# Reshaping a minibinder's interface with NAD(P)H-hydrate epimerase

Target, NAD(P)H-hydrate epimerase from Rhabditida (possibly one domain of it): MLRMSSRKSPERSKGQVKYLSQNEAIAIDQELFTEYGFSVDQLMELAGLSCANAVVRLANKCDDILVISGPGNNGGDGLVCARHLKLFGYKPTVLYPKQSKSDLMSRLITQITKMEIPFIKEESIQNPSDIEKNFSFIVDAIFGFSFIPPLRPPFDRLIDIVARCKTRVLSIDIPSGWHVEDGPSAFSVAIKPYALISLTAPKMCAKHFDGTHFLGGRFVPNSLIDRYSLNLPEYPDFESIMVLSK

Starting design, a 94-residue minibinder: MEDFIKKLLNKLRKYIGMNMGMDDIFDKLFDELFPGIENFGDEFKKIFKKLYKAKEDDDDDEEYKKGVKELKKLKKKYPDKADYVSVFEMIFGN

Folding the sequences together gives this model.
């Protein structure tokens, strides 16, 4: 019988995990590409896998899951998440209203289509009840750390609908529509997610989040952790996510 | 590069707070961020503003593809400034 030997890495710092400013989040992402040679495809695949594993911790295979993808890389994380969920035996449906024309996103759309993951159209979602009666879980993959207000159509309307739904929401990277540093706006209805998965490290807006908080994107080199003093907790064994302490 | 990103974000937030249109915002950003980079700054601004407009218009697939190719050529023409282009792509590509 093969013995599975699980050797814990030495623990990193026991201090507070760092919550990133928007400029730090952008700089770290650029450094992963330019100094460490990661591609967007590599990071997105790992991020989306983490997001799918977070959904697995929260949802059952009988749940109908709506993944709402925005036009940028956060939306791509959502598409990758949906693809992994399908492979895990879950039931994702994708809403992707402003489909990116980039080669990467076009290939993700091809994968989603070929794996028979349904797309729905924005027009089928007019009110919270349109989500609530068909879906028992929402993955918010609309905007991430590079988001700068104000919201533009159709995402202003969609985020308002999601914010008014009783359906549980997992937000990828940030709750969509929140200011990346300051959190939810006092001037509009905001998504209040059941859970949040921060990718790489939490952004400052996550200080306003109350709920189940995951960390994912298990790709950060130790030298980068040290350089930015991220104080990331140690991931359990070979898992792609961890739960952050309050 | 982090200092450049911070400068860019601060200026962008300021101009959005002043309720400027995006076309005017880009004019000010490029003039202020690339004042000592002759030709690159002008070339980048021209390509980027067209690409941004094409991205916002669902019906401009050919213009979008053209803009992506032009931006790729710009990075090759100015390899020492490719990181600045990449930062703009990240911020405005979402």
């Amino acid at each position: 019988m093969l013995r599975m030997s699980s050797r814990k890495s030495p623990e990193r710092s026991k201090g507070q995990v760092k919550y990133l400013s928007q400029n730090e989040a952008i700089a770290i992402d650029q450094e992963l590409f330019t100094e460490y040679g990661f591609s967007v495809d590599q990071l997105m695949e790992l991020a989306g896998l983490s997001c799918a594993n977070a959904v697995v911790r929260l949802a059952n295979k009988c749940d109908d899951i709506l993944v709402i993808s925005g036009p940028g890389n956060n939306g791509g994380d959502g598409l990758v998440c949906a693809r992994h969920l399908k492979l895990f035996g879950y039931k994702p449906t994708v809403l992707y209203p402003k489909q990116s024309k980039s080669d990467l996103m076009s290939r993700l759309i091809t994968q989603i289509t070929k794996m028979e993951i349904p797309f729905i159209k924005e027009e089928s979602i007019q009110n919270p009840s349109d989500i609530e009666k068909n879906f028992s879980f929402i993955v918010d993959a609309i905007f991430g750390f590079s988001f700068i207000p104000p919201l533009r159509p159709p995402f202003d309307r969609l985020i308002d609908i999601v914010a008014r739904c009783k359906t549980r929401v997992l937000s990828i990277d940030i709750p969509s529509g929140w200011h990346v540093e300051d959190g939810p706006s006092a001037f509009s209805v905001a998504i209040k997610p059941y859970a949040l998965i921060s990718l790489t490290a939490p952004k400052m807006c996550a200080k306003h989040f109350d709920g189940t908080h995951f960390l994912g994107g298990r790709f950060v080199p130790n030298s980068l952790i040290d350089r930015y003093s991220l104080n990331l907790p140690e991931y359990p064994d070979f898992e792609s996510i961890m739960v952050l302490s309050k | 590069m982090e200092d450049f990103i911070k400068k860019l974000l601060n200026k962008l937030r300021k101009y959005i707070g002043m309720n400027m249109g995006m076309d005017d915002i880009f004019d000010k950003l490029f003039d202020e961020l690339f004042p000592g980079i002759e030709n690159f700054g002008d070339e980048f601004k021209k390509i980027f503003k067209k690409l941004y407009k094409a991205k916002e218009d669902d019906d401009d697939d050919e213009e979008y593809k053209k803009g992506v190719k032009e931006l790729k050529k710009l990075k090759k023409k100015y390899p020492d400034k490719a990181d600045y282009v990449s930062v703009f792509e990240m911020i405005f590509g979402n």

The site combines a target helix, bearing Q22, N23, I26, A27, D29 and Q30, with loops that carry K101, F145, I148 and R152. Binder helices 1 and 5 rest against that helix and reach I148 and F145, respectively, while binder helix 4 meets K101.

All structures and binding effects described here are computed, not measured in a laboratory. Each mutant is built on the running best and compared with it, and only improvements are carried forward.

## 1. Y64F

Y64, in binder helix 4, lies against target K101. Removing its hydroxyl leaves predicted binding about the same. Phenylalanine keeps the contact, which suggests that the ring is enough here.

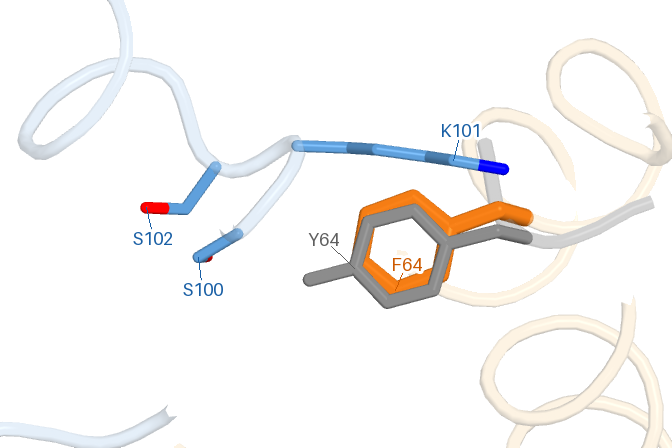
Y64F, with the old side chain in gray, the new one in orange, and target S100, K101 and S102 in blue. Each close-up shows one of several predicted models, with close polar atoms joined by dashes; the text goes by what most predictions agree on, which may be fewer bonds.

## 2. I5N

I5, in binder helix 1, nestles among target N23, I26 and A27. Asparagine is predicted to destabilize the complex severely. The mutant cannot be placed reliably on the target, so its contacts are unknown, but a polar amide probably suits this largely nonpolar patch poorly.

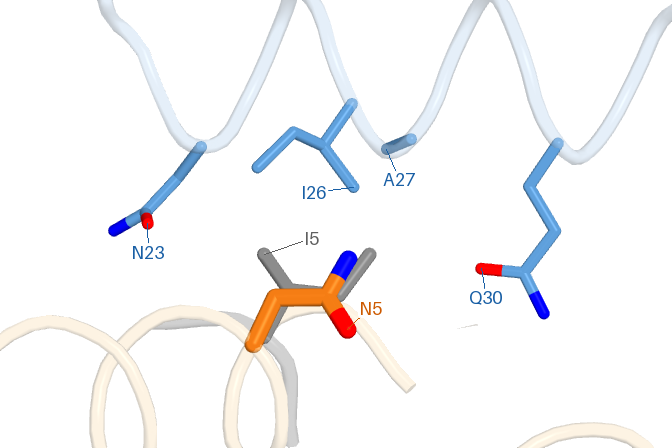
I5N beside target N23, I26, A27 and Q30.

## 3. L9I

One turn along, binder L9 touches target Q22, N23 and I26. The isoleucine mutant is a poorer predicted binder. Only the I26 contact survives, perhaps because branching next to the backbone leaves less of the side chain within reach of the other two.

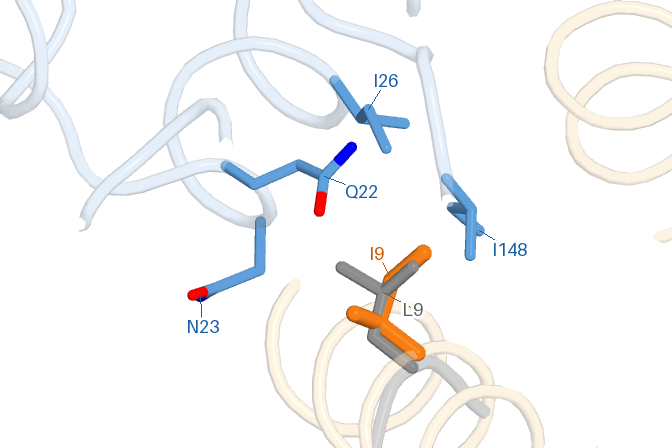
L9I with target Q22, N23, I26 and I148.

## 4. L9M

The same leucine, against target Q22, N23 and I26, now becomes methionine. Predicted stability hardly changes, so L9 stays.

Methionine keeps all three contacts and adds target I148. Elsewhere, binder R13, I16 and A54 gain contacts while E2 loses its own. Together with L9I, this suggests that the position needs reach, without a branch near the backbone.

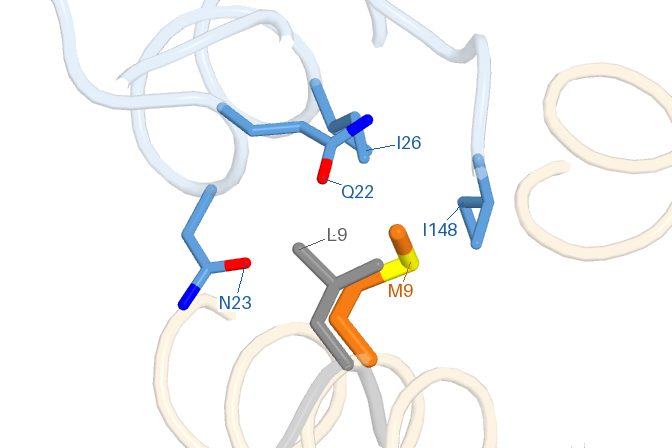
L9M with target Q22, N23, I26 and I148.

## 5. I16W

I16, in binder helix 1, only grazes target I148, P149 and P150. With tryptophan, the design is neither a better nor a poorer predicted binder.

The large ring meets target I148, P150 and R152 and donates a hydrogen bond to the backbone of P149. The contacts do not explain why this brings no gain.

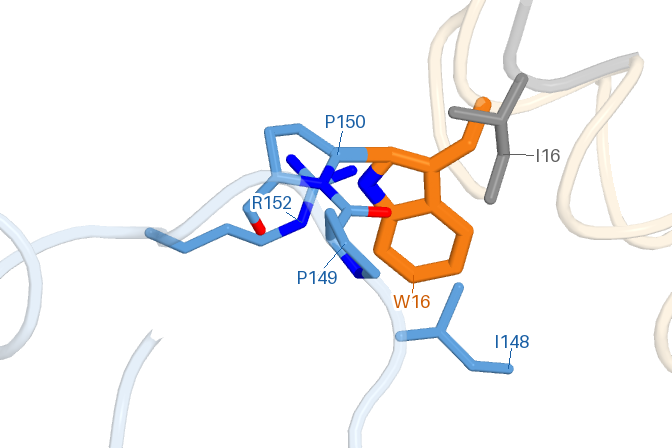
I16W near target I148, P149, P150 and R152.

## 6. V87S

V87, in binder helix 5, rests on target Q30. Serine makes a far poorer predicted binder, with no trustworthy model of how it sits on the target. The small polar side chain may remove packing needed against Q30 or within the binder itself.

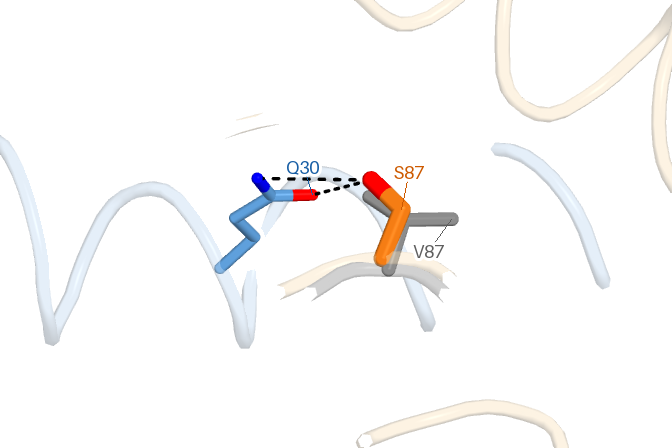
V87S beside target Q30.

## 7. R13Y

R13, in binder helix 1, forms a hydrogen bond with target Q22 and a salt bridge with E181. Tyrosine is predicted to stabilize the complex, and this mutant becomes the running best.

Y13 gives up the salt bridge, still bonds to Q22, and lies against target I148 and P149. The likely advantage is that one side chain offers both a polar group for the glutamine and a flat ring for the nonpolar loop.

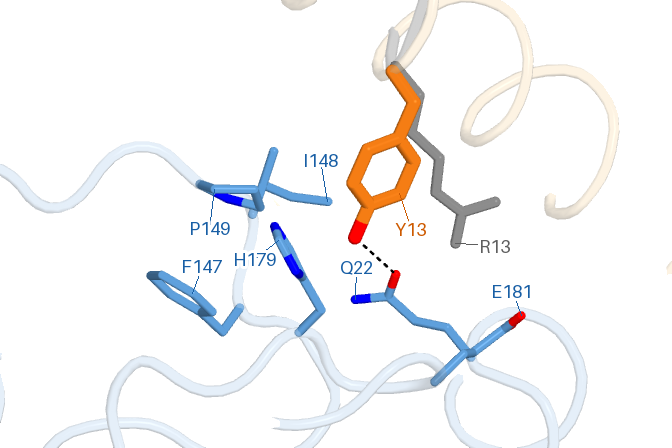
R13Y among target Q22, F147, I148, P149, H179 and E181.

## 8. F48M

F48, in binder helix 3, has no consistent contact with the target. Methionine has little effect on predicted binding. It also stays off the interface, and although binder K55 now approaches the similarly charged target R152, no clear penalty follows.

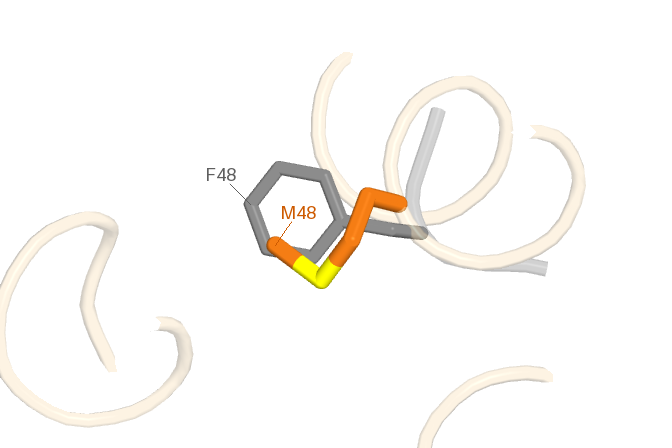
F48M, with no target residue close enough to draw.

## 9. E2S

E2, at the start of binder helix 1, hydrogen-bonds to target N23, touches A27 and sits near the negative charge of E24. Predicted stability holds level with serine, so E2 is retained.

Serine only brushes N23 and A27. Relief from charge repulsion may be offset by the lost contacts.

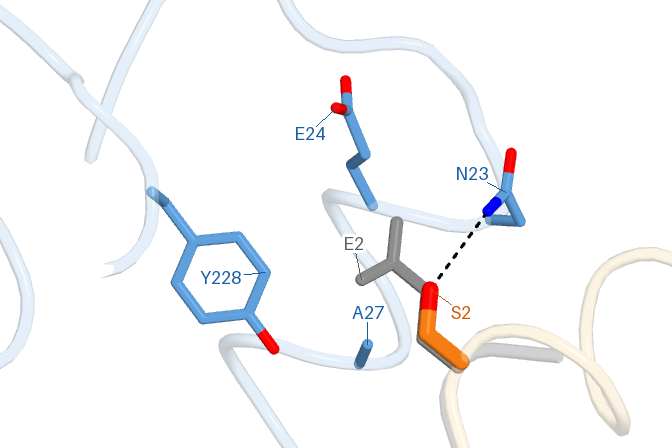
E2S with target N23, E24, A27 and Y228.

## 10. S86N

S86, in binder helix 5, makes glancing contact with target Q30. The asparagine mutant is a comparable predicted binder. Its contact with Q30 is just as faint, as might be expected at the rim of an interface.

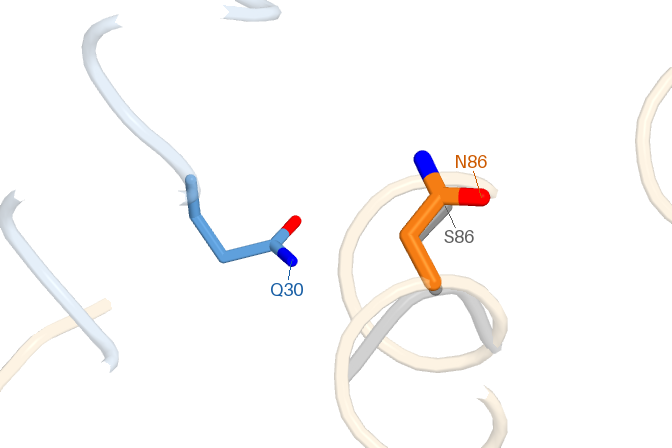
S86N near target Q30.

## 11. M90I

M90, in binder helix 5, sits against target I26, D29, Q30 and F145. Isoleucine gives a better predicted binder and joins R13Y in the running best.

I90 keeps those partners, adds target F33 and forms a backbone hydrogen bond with S146. Binder D83 now packs against and hydrogen-bonds to target Q30. Meanwhile, binder E2 trades target N23 and A27 for Y228, and binder D58 loses a salt bridge to target K98. The stiffer, branched side chain may seat helix 5 more snugly by the aromatic residues, shifting the binder a little.

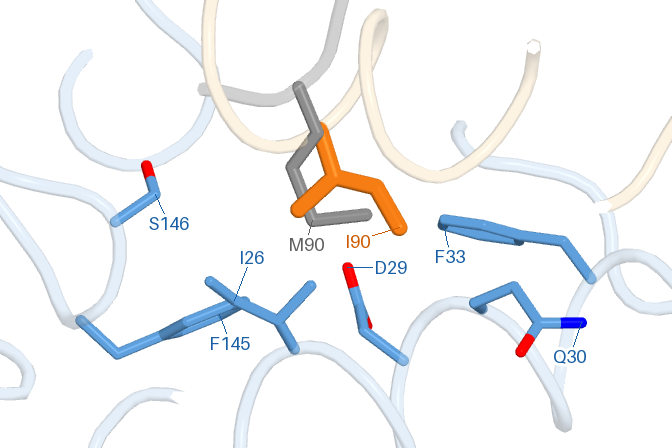
M90I among target I26, D29, Q30, F33, F145 and S146.

## 12. I91T

The next binder residue, I91, contacts target I26. Threonine is predicted neither to stabilize nor to destabilize the complex appreciably. It only skims target I26 and S146, so close packing here appears dispensable.

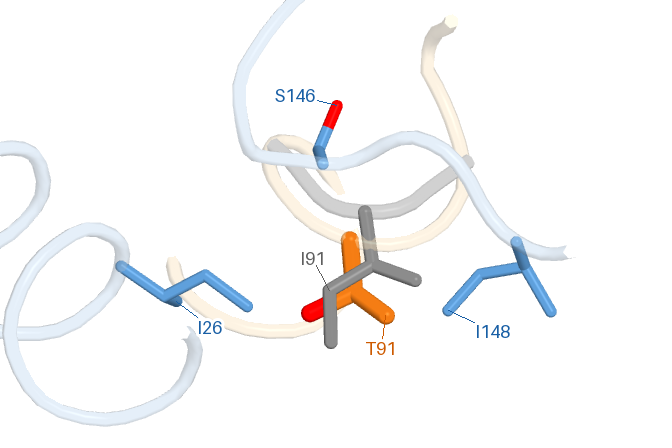
I91T with target I26, S146 and I148.

## 13. N10D

N10 belongs to binder helix 1 but makes no lasting target contact. Aspartate leaves predicted binding essentially unchanged. It finds no target partner either, which is probably why the added charge matters little.

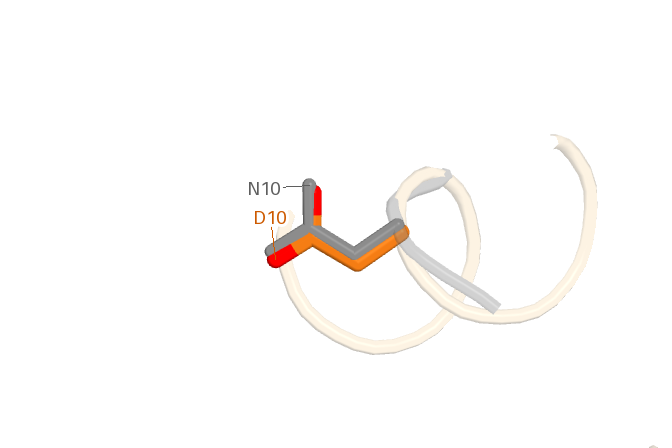
N10D, with no target residue near enough to show.

## 14. E2L

In the running best, binder E2 touches target Y228 and remains close to E24. With leucine there, the complex is predicted to be more stable, and the mutation is carried forward.

L2 packs against target N23, E24, A27 and Y228 and makes a backbone hydrogen bond with N23. Serine also removed the charge, without benefit, so the added nonpolar packing probably matters. The comparison is imperfect, since E2S was tested without M90I.

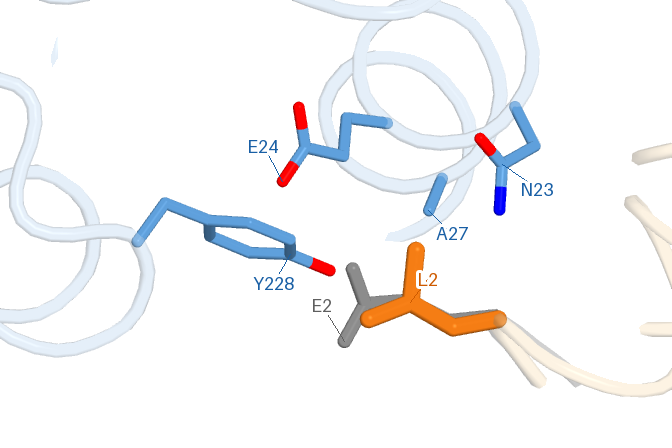
E2L with target N23, E24, A27 and Y228.

## 15. I16L

Binder I16, still at the fringe of target I148, P149 and P150, becomes leucine. The mutant is about as good a predicted binder as the running best and is not kept.

L16 and binder L9 now both touch target I148, and binder Y13 reaches target H179. As with tryptophan, extra contacts bring no evident gain.

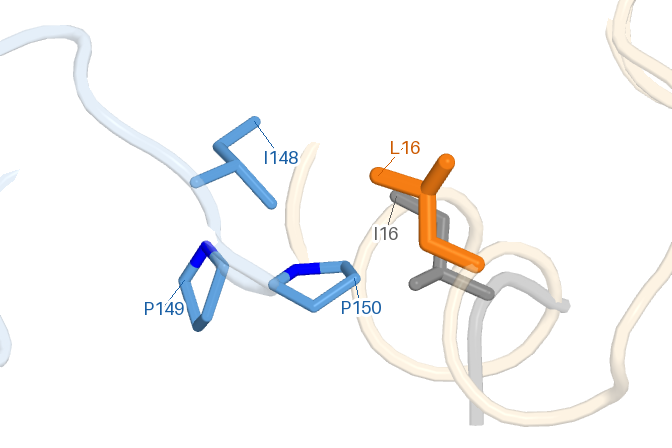
I16L near target I148, P149 and P150.

## The final design

The overall best carries E2L/R13Y/M90I. It is a far better predicted binder than the starting design, and its interface is modelled with confidence.

Final sequence: MLDFIKKLLNKLYKYIGMNMGMDDIFDKLFDELFPGIENFGDEFKKIFKKLYKAKEDDDDDEEYKKGVKELKKLKKKYPDKADYVSVFEIIFGN

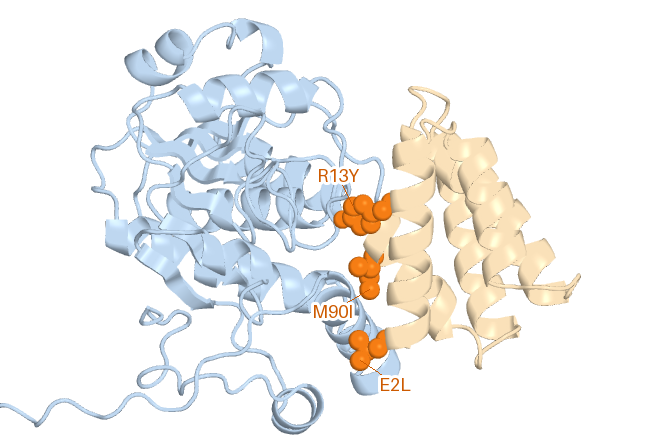
The final complex, with the target in pale blue, the binder in pale orange and the E2L/R13Y/M90I side chains as orange spheres.

## What this target wants from a binder

The predictions favor nonpolar packing from binder helices 1 and 5 along the target helix from Q22 to F33. In helix 1, that means leucine rather than glutamate at position 2, near target E24, isoleucine at 5, and leucine or methionine at 9. Tyrosine suits position 13, where it links target Q22 to the loop at I148 and P149. In helix 5, the predictions favor valine at 87 against target Q30, and isoleucine at 90 against target I26, F33 and F145.

They argue against small polar replacements such as I5N and V87S, and against a branch next to the backbone at position 9. The substitutions tried at binder positions 10, 16, 48, 64, 86 and 91 are tolerated but offer no predicted gain, even when they add contacts.